Mutating a minibinder against a Rieske 2Fe-2S domain-containing protein

The target is a Rieske 2Fe-2S domain-containing protein from Candidatus Kapabacteria bacterium.

Target sequence: MNRHDPEKPQNAEPENPRRQFLGQCTGALQALLFAGVAAPLLEACETSQVIAARGDSGSELNIVVSSLDADGKFLVTGDSERGLDDKRILIVRKAPATFLVMSMECTHQQCEVQPPVNNAINCLCHGSRYNLDGDVTAPQIANQAPLKRYQFTYDAARSIITIPL

Starting minibinder: QGPEKLFEDDGFEVYLDRLDDKIAFLTFVITDEDGNPYIVGVEVEDVEDKSLKEIGKAGLKFAKKQFKKNPAIREKASKNIKKFEEWIEKQ

Every structure and outcome here is computed, with each verdict resting on a structure predictor's score for the interface and none on a laboratory measurement.

1. The starting design is the current lead, and the first mutant is p.Val40Ala + p.Glu43Asp + p.Phe62Leu. On the binder's fourth strand, Val40 touches target Thr153 and Glu43 forms a salt bridge with target Lys148. Phe62, on the binder's first helix, rests against target Gln151 and Pro164. The mutant is far inferior by the score, and the prediction cannot place it reliably on the target. All three side chains get smaller, which may loosen the fit, but no single mutation can be blamed.

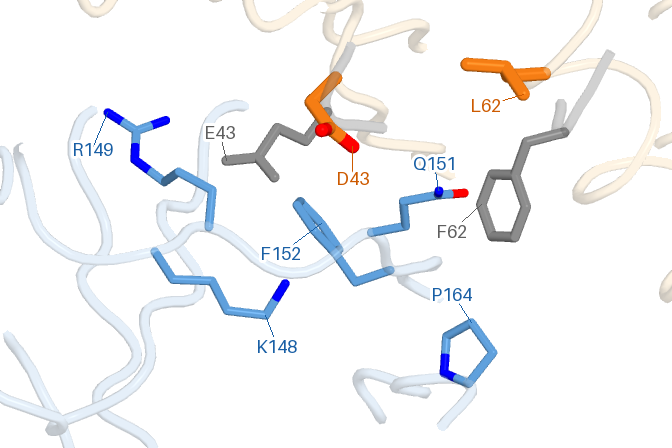
Close-up of p.Glu43Asp + p.Phe62Leu, with old side chains in gray, new ones in orange, and target Lys148, Arg149, Gln151, Phe152 and Pro164 in blue. Dashes in these pictures mark polar contacts in a single prediction; the text follows the consensus of the predictions, so the two can differ.

2. The mutation p.Leu19Phe changes a residue on the binder's second strand that lies against target Arg149. By the score, it is far inferior to the current lead. No dependable binding arrangement emerges, so there are no new contacts to read. A rigid aromatic ring may fit poorly in the space that the smaller leucine occupies.

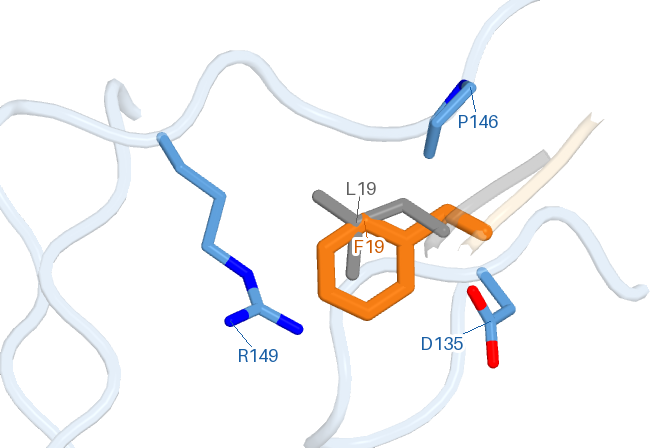
The p.Leu19Phe mutant overlaid on the earlier design's pose, near target Asp135, Pro146 and Arg149.

3. Next, p.Phe25Tyr adds a hydroxyl to a ring on the binder's third strand that contacts target Arg149, Tyr150 and Phe152. The score rates this mutant far inferior, and its position on the target is uncertain. One possible reason is that the hydroxyl lands where it has neither room nor a hydrogen-bond partner.

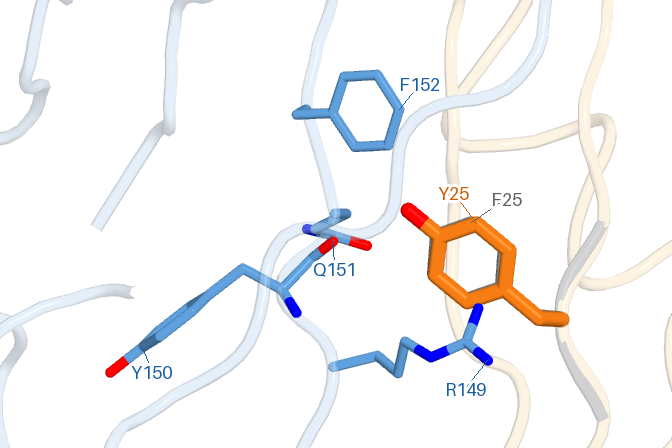
The p.Phe25Tyr mutant overlaid on the earlier pose, with target Arg149, Tyr150, Gln151 and Phe152.

4. In p.Phe25Gly + p.Ile39Val + p.Phe62Leu, the binder's ring beside target Arg149, Tyr150 and Phe152 changes along with its ring beside target Gln151 and Pro164. Binder Ile39, on the fourth strand, touches target Ala97 and Tyr154 and shares a backbone hydrogen bond with the latter. The combination is far inferior by the score and gives no trustworthy complex. Losing so much nonpolar bulk could undermine both the interface and the binder's fold, though the individual effects cannot be separated.

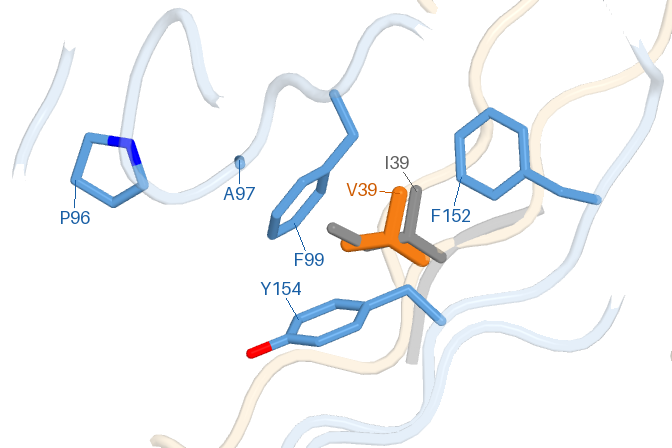
The p.Ile39Val mutation overlaid on the earlier pose, among target Pro96, Ala97, Phe99, Phe152 and Tyr154.

5. The mutation p.Tyr38Thr replaces a fourth-strand tyrosine that lies against target Thr153 and Asp155. It proves far inferior by the score, with no clear placement on the target. Threonine generally suits a β-strand, so the likelier problem is the loss of the broad aromatic surface.

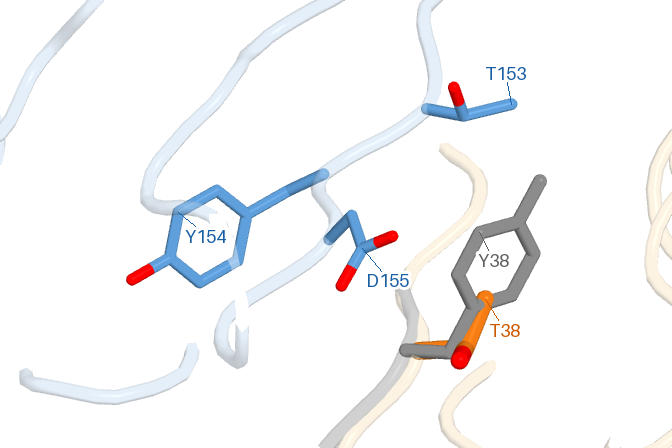
The p.Tyr38Thr mutant overlaid on the earlier pose, beside target Thr153, Tyr154 and Asp155.

6. With p.Glu43Leu, a nonpolar side chain replaces the binder glutamate that pairs with target Lys148. This mutant is superior by the score and becomes the current lead. The salt bridge is gone, and the backbone of Leu43 hydrogen-bonds to target Gln151. Elsewhere, binder Ile39 gains contact with target Phe152, while binder Val42 loses most of its contact with target Gln151. Exposed salt bridges often contribute little because water competes for both charges, and leucine may let the strand settle more favorably.

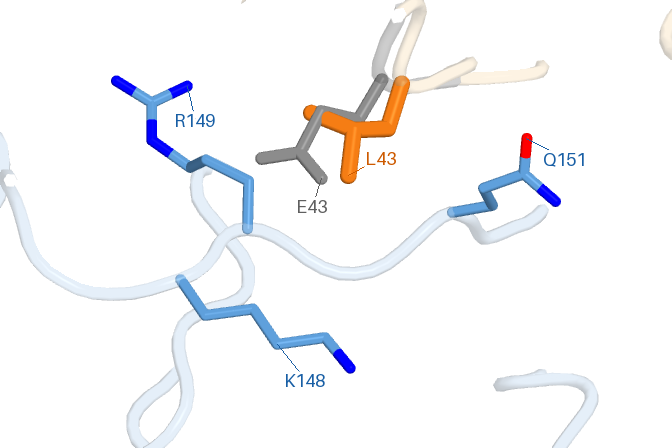
Close-up of p.Glu43Leu with target Lys148, Arg149 and Gln151.

7. One position back, p.Val42Ser changes a binder valine that now only grazes target Gln151. The score ranks the mutant superior, making it the current lead, with Leu43 retained. Ser42 forms a hydrogen bond to target Gln151, and binder Leu43 now nestles against that same residue, although binder Ile39 loses its contact with target Phe152. A small hydroxyl group is probably a better partner for the polar glutamine than valine's methyl groups are.

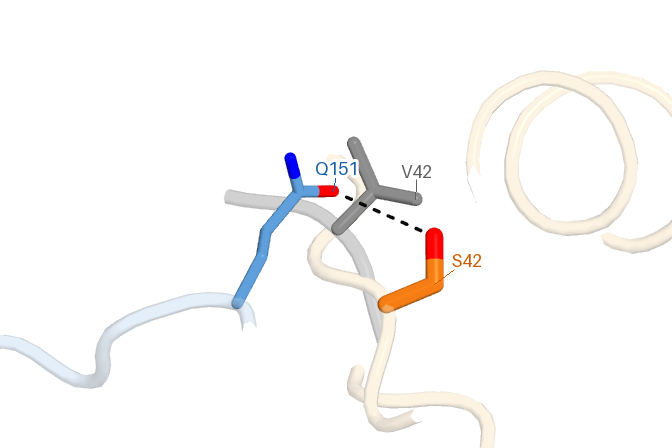
Close-up of p.Val42Ser with target Gln151.

8. The mutation p.Tyr38Arg replaces the binder ring that, in the current lead, spans target Thr153, Tyr154 and Asp155. The result is far inferior by the score, and no reliable docking is predicted. Arginine could in principle pair with target Asp155, but nothing here supports that. Since threonine also fares badly, this position seems to depend on tyrosine's flat shape.

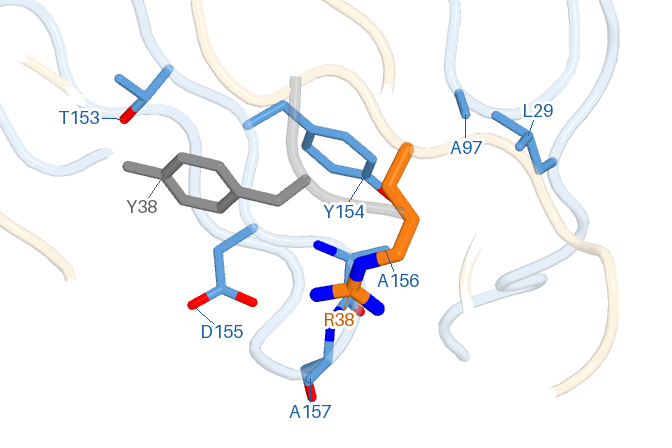
The p.Tyr38Arg mutant overlaid on the earlier pose, with target residues including Thr153, Tyr154 and Asp155.

9. In p.Phe62Met, a flexible side chain replaces the binder ring that meets target Gln151 and Pro164. By the score this is far inferior, and the binder's placement becomes uncertain. Methionine is also hydrophobic, which suggests that nonpolar character alone is insufficient and that the ring's size or rigidity matters.

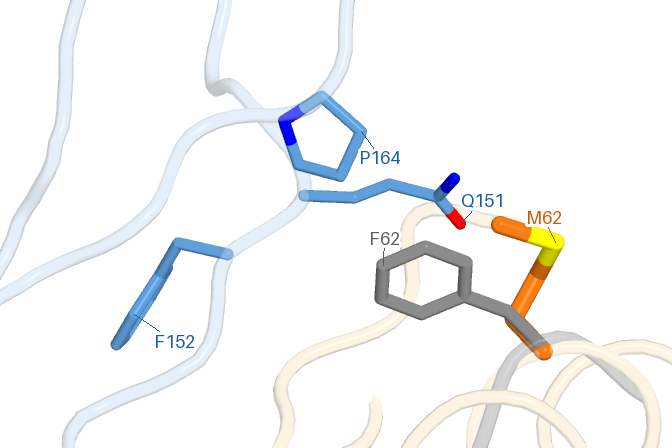
The p.Phe62Met mutant overlaid on the earlier pose, near target Gln151, Phe152 and Pro164.

10. The mutation p.Val40Phe enlarges a fourth-strand residue in contact with target Thr153. The mutant comes out far inferior by the score, without a complex dependable enough to interpret. Position 40 lies between binder Ile39 and Gly41, both of which bond to the target's backbone, so a bulky ring here might interfere with that pairing.

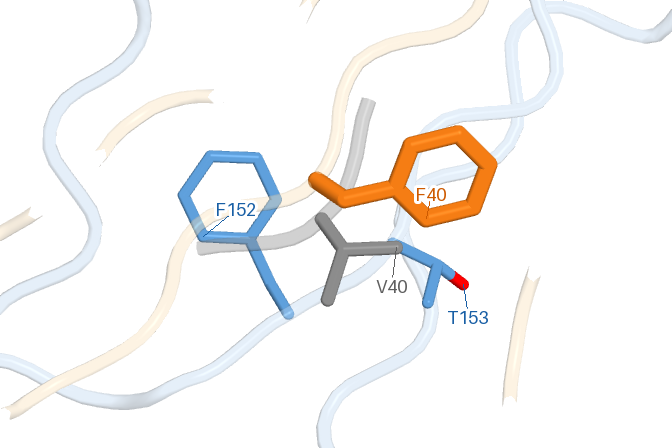
Close-up of p.Val40Phe with target Phe152 and Thr153.

11. The next mutant is p.Asp17Glu + p.Asp20Asn + p.Tyr38Arg. On the binder's second strand, Asp17 has no consistent target contact and Asp20 just brushes target Pro146, while binder Tyr38 covers target Thr153 through Asp155. The score puts this mutant far below the current lead, and its binding arrangement is unresolved. Because p.Tyr38Arg is far inferior on its own, it could account for the result, leaving the other two mutations unjudged.

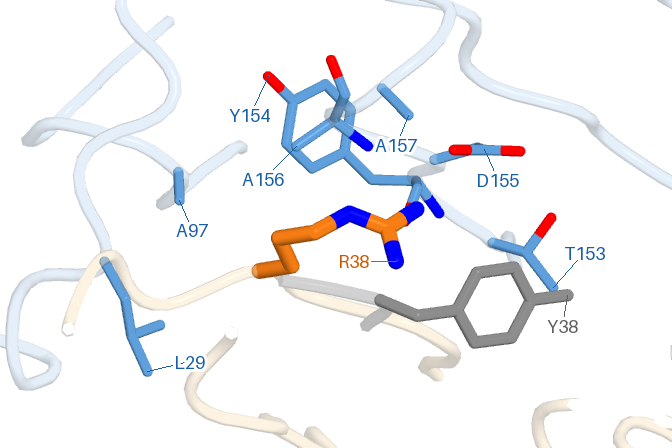
The p.Tyr38Arg mutation of this triple mutant overlaid on the earlier pose, with target Leu29, Ala97 and Thr153 through Ala157.

12. The combination p.Asp17Glu + p.Asp46Asn + p.Ile88Leu alters the binder's second strand, a loop and the second helix, respectively. None of the old residues keeps up a contact with the target. This mutant is superior by the score, and all three mutations pass into the current lead. Glu17 forms a salt bridge with target Arg149, while Asn46 and Leu88 make no lasting target contact. Glutamate's extra methylene plausibly brings the charge within reach of the arginine, but no mutant tests it alone, so the gain belongs to the set.

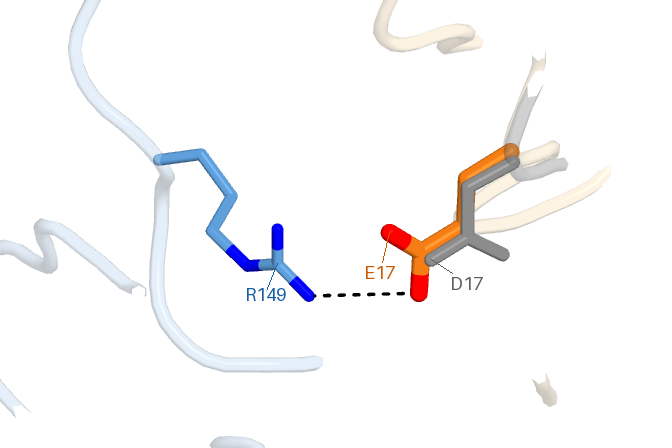
Close-up of p.Asp17Glu with target Arg149.

13. The mutation p.Gln1Tyr changes the binder's first residue, which sits in a loop with no regular target contact. The mutant is about level by the score, so the current lead stays. Tyr1 finds no stable partner on the target either, which probably explains why the change matters so little.

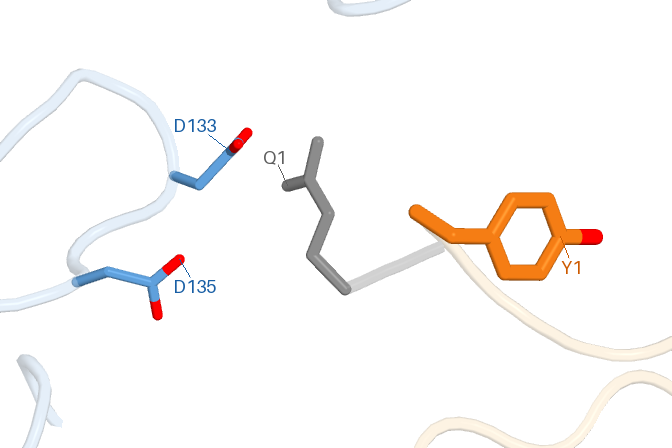
Close-up of p.Gln1Tyr with target Asp133 and Asp135.

14. In p.Leu19Gly + p.Leu43His + p.Phe62Val, three interface residues change. Binder Leu19 touches target Arg149, binder Leu43 lies against target Gln151 and bonds to it through the backbone, and binder Phe62 meets target Gln151 and Pro164. The mutant is far inferior by the score and cannot be positioned with any certainty. Losing the ring at position 62 is a reasonable suspect, given the methionine result, but removing either leucine may also contribute.

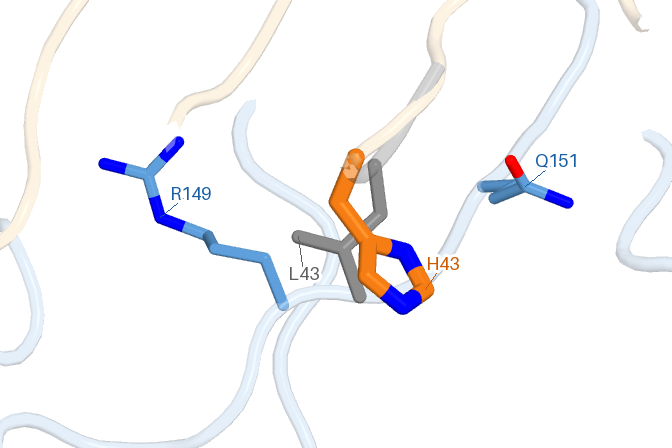
The p.Leu43His mutation overlaid on the earlier pose, beside target Arg149 and Gln151.

15. With p.Phe62Tyr, the binder ring against target Gln151 and Pro164 acquires a hydroxyl. The score is essentially unchanged, and the current lead keeps Phe62. Tyr62 touches the same target residues. Set beside the methionine result, this suggests that the aromatic ring is the important feature and that there is room for a hydroxyl.

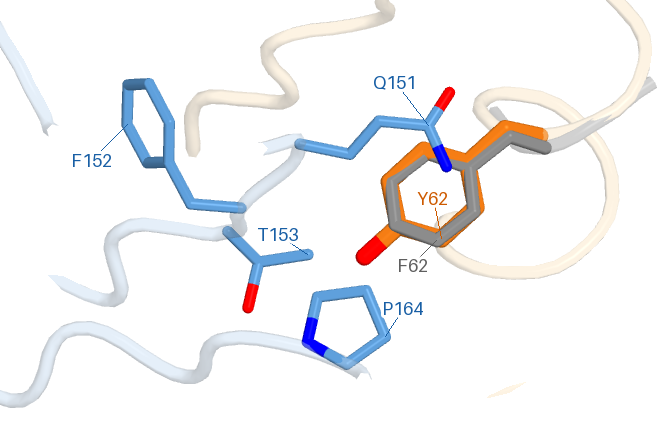
Close-up of p.Phe62Tyr with target Gln151, Phe152, Thr153 and Pro164.

16. The mutation p.Leu19Phe appears again, now in a current lead whose Leu19 still rests against target Arg149. It is inferior by the score and is not kept. This time the complex can be interpreted, and Phe19 also touches target Arg149, so the contacts do not explain the drop. The penalty is smaller than in mutant 2, perhaps because the mutations gathered since then help hold the binder in place.

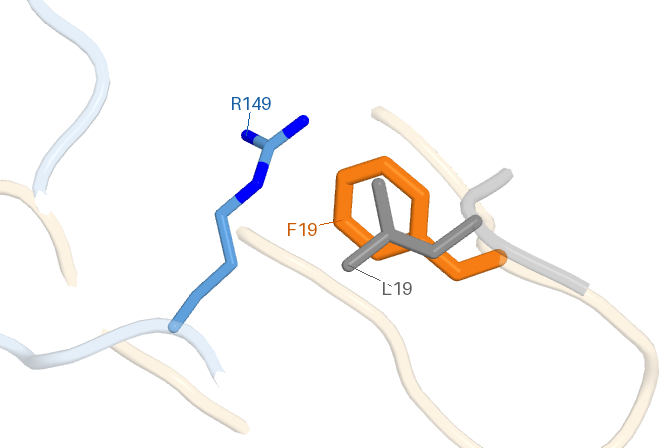
Close-up of p.Leu19Phe with target Arg149.

The best design overall is mutant 12, which is far superior to the start by the score and has a confidently predicted interface. It carries p.Asp17Glu + p.Val42Ser + p.Glu43Leu + p.Asp46Asn + p.Ile88Leu.

Final sequence: QGPEKLFEDDGFEVYLERLDDKIAFLTFVITDEDGNPYIVGSLVENVEDKSLKEIGKAGLKFAKKQFKKNPAIREKASKNIKKFEEWLEKQ

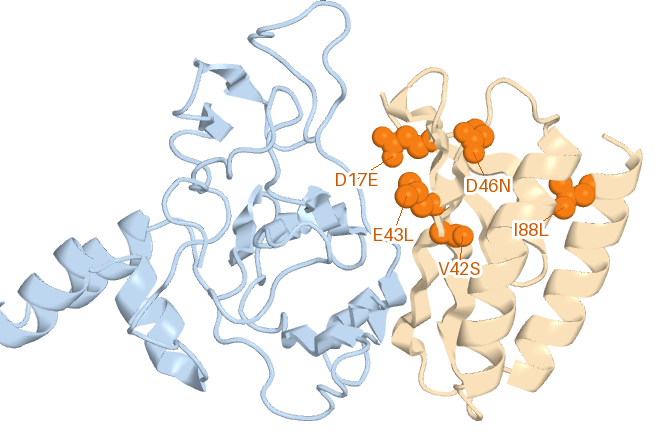
The whole final complex, with the target in pale blue, the binder in pale orange and the side chains that differ from the start as orange spheres.

The predictions favor a binder that lays a strand along target residues Gln151 to Ala157. Binder Pro37, Ile39 and Gly41 make backbone hydrogen bonds with target Ala156, Tyr154 and Phe152, respectively, while binder Asn36 and Gln66 add contacts with target Ala157 and Thr153. Around target Gln151, the favored binder residues are a small hydrogen-bonding serine at 42, a leucine at 43 in preference to the salt-bridging glutamate, and an aromatic ring at 62, either phenylalanine or tyrosine. Around target Arg149, they are leucine at 19 and phenylalanine at 25, probably helped by a glutamate at 17 that is long enough to form a salt bridge. Tyrosine is favored at binder position 38, across target Thr153 and Asp155.

The predictions argue against trading the binder's ring at 38 for threonine or arginine, or its ring at 62 for a nonaromatic chain. They also disfavor phenylalanine's bulk at 19 or 40 and an added hydroxyl at 25. The designs they rank highest keep the aromatic contacts and the strand pairing intact while adding polar contacts to target Gln151 and Arg149.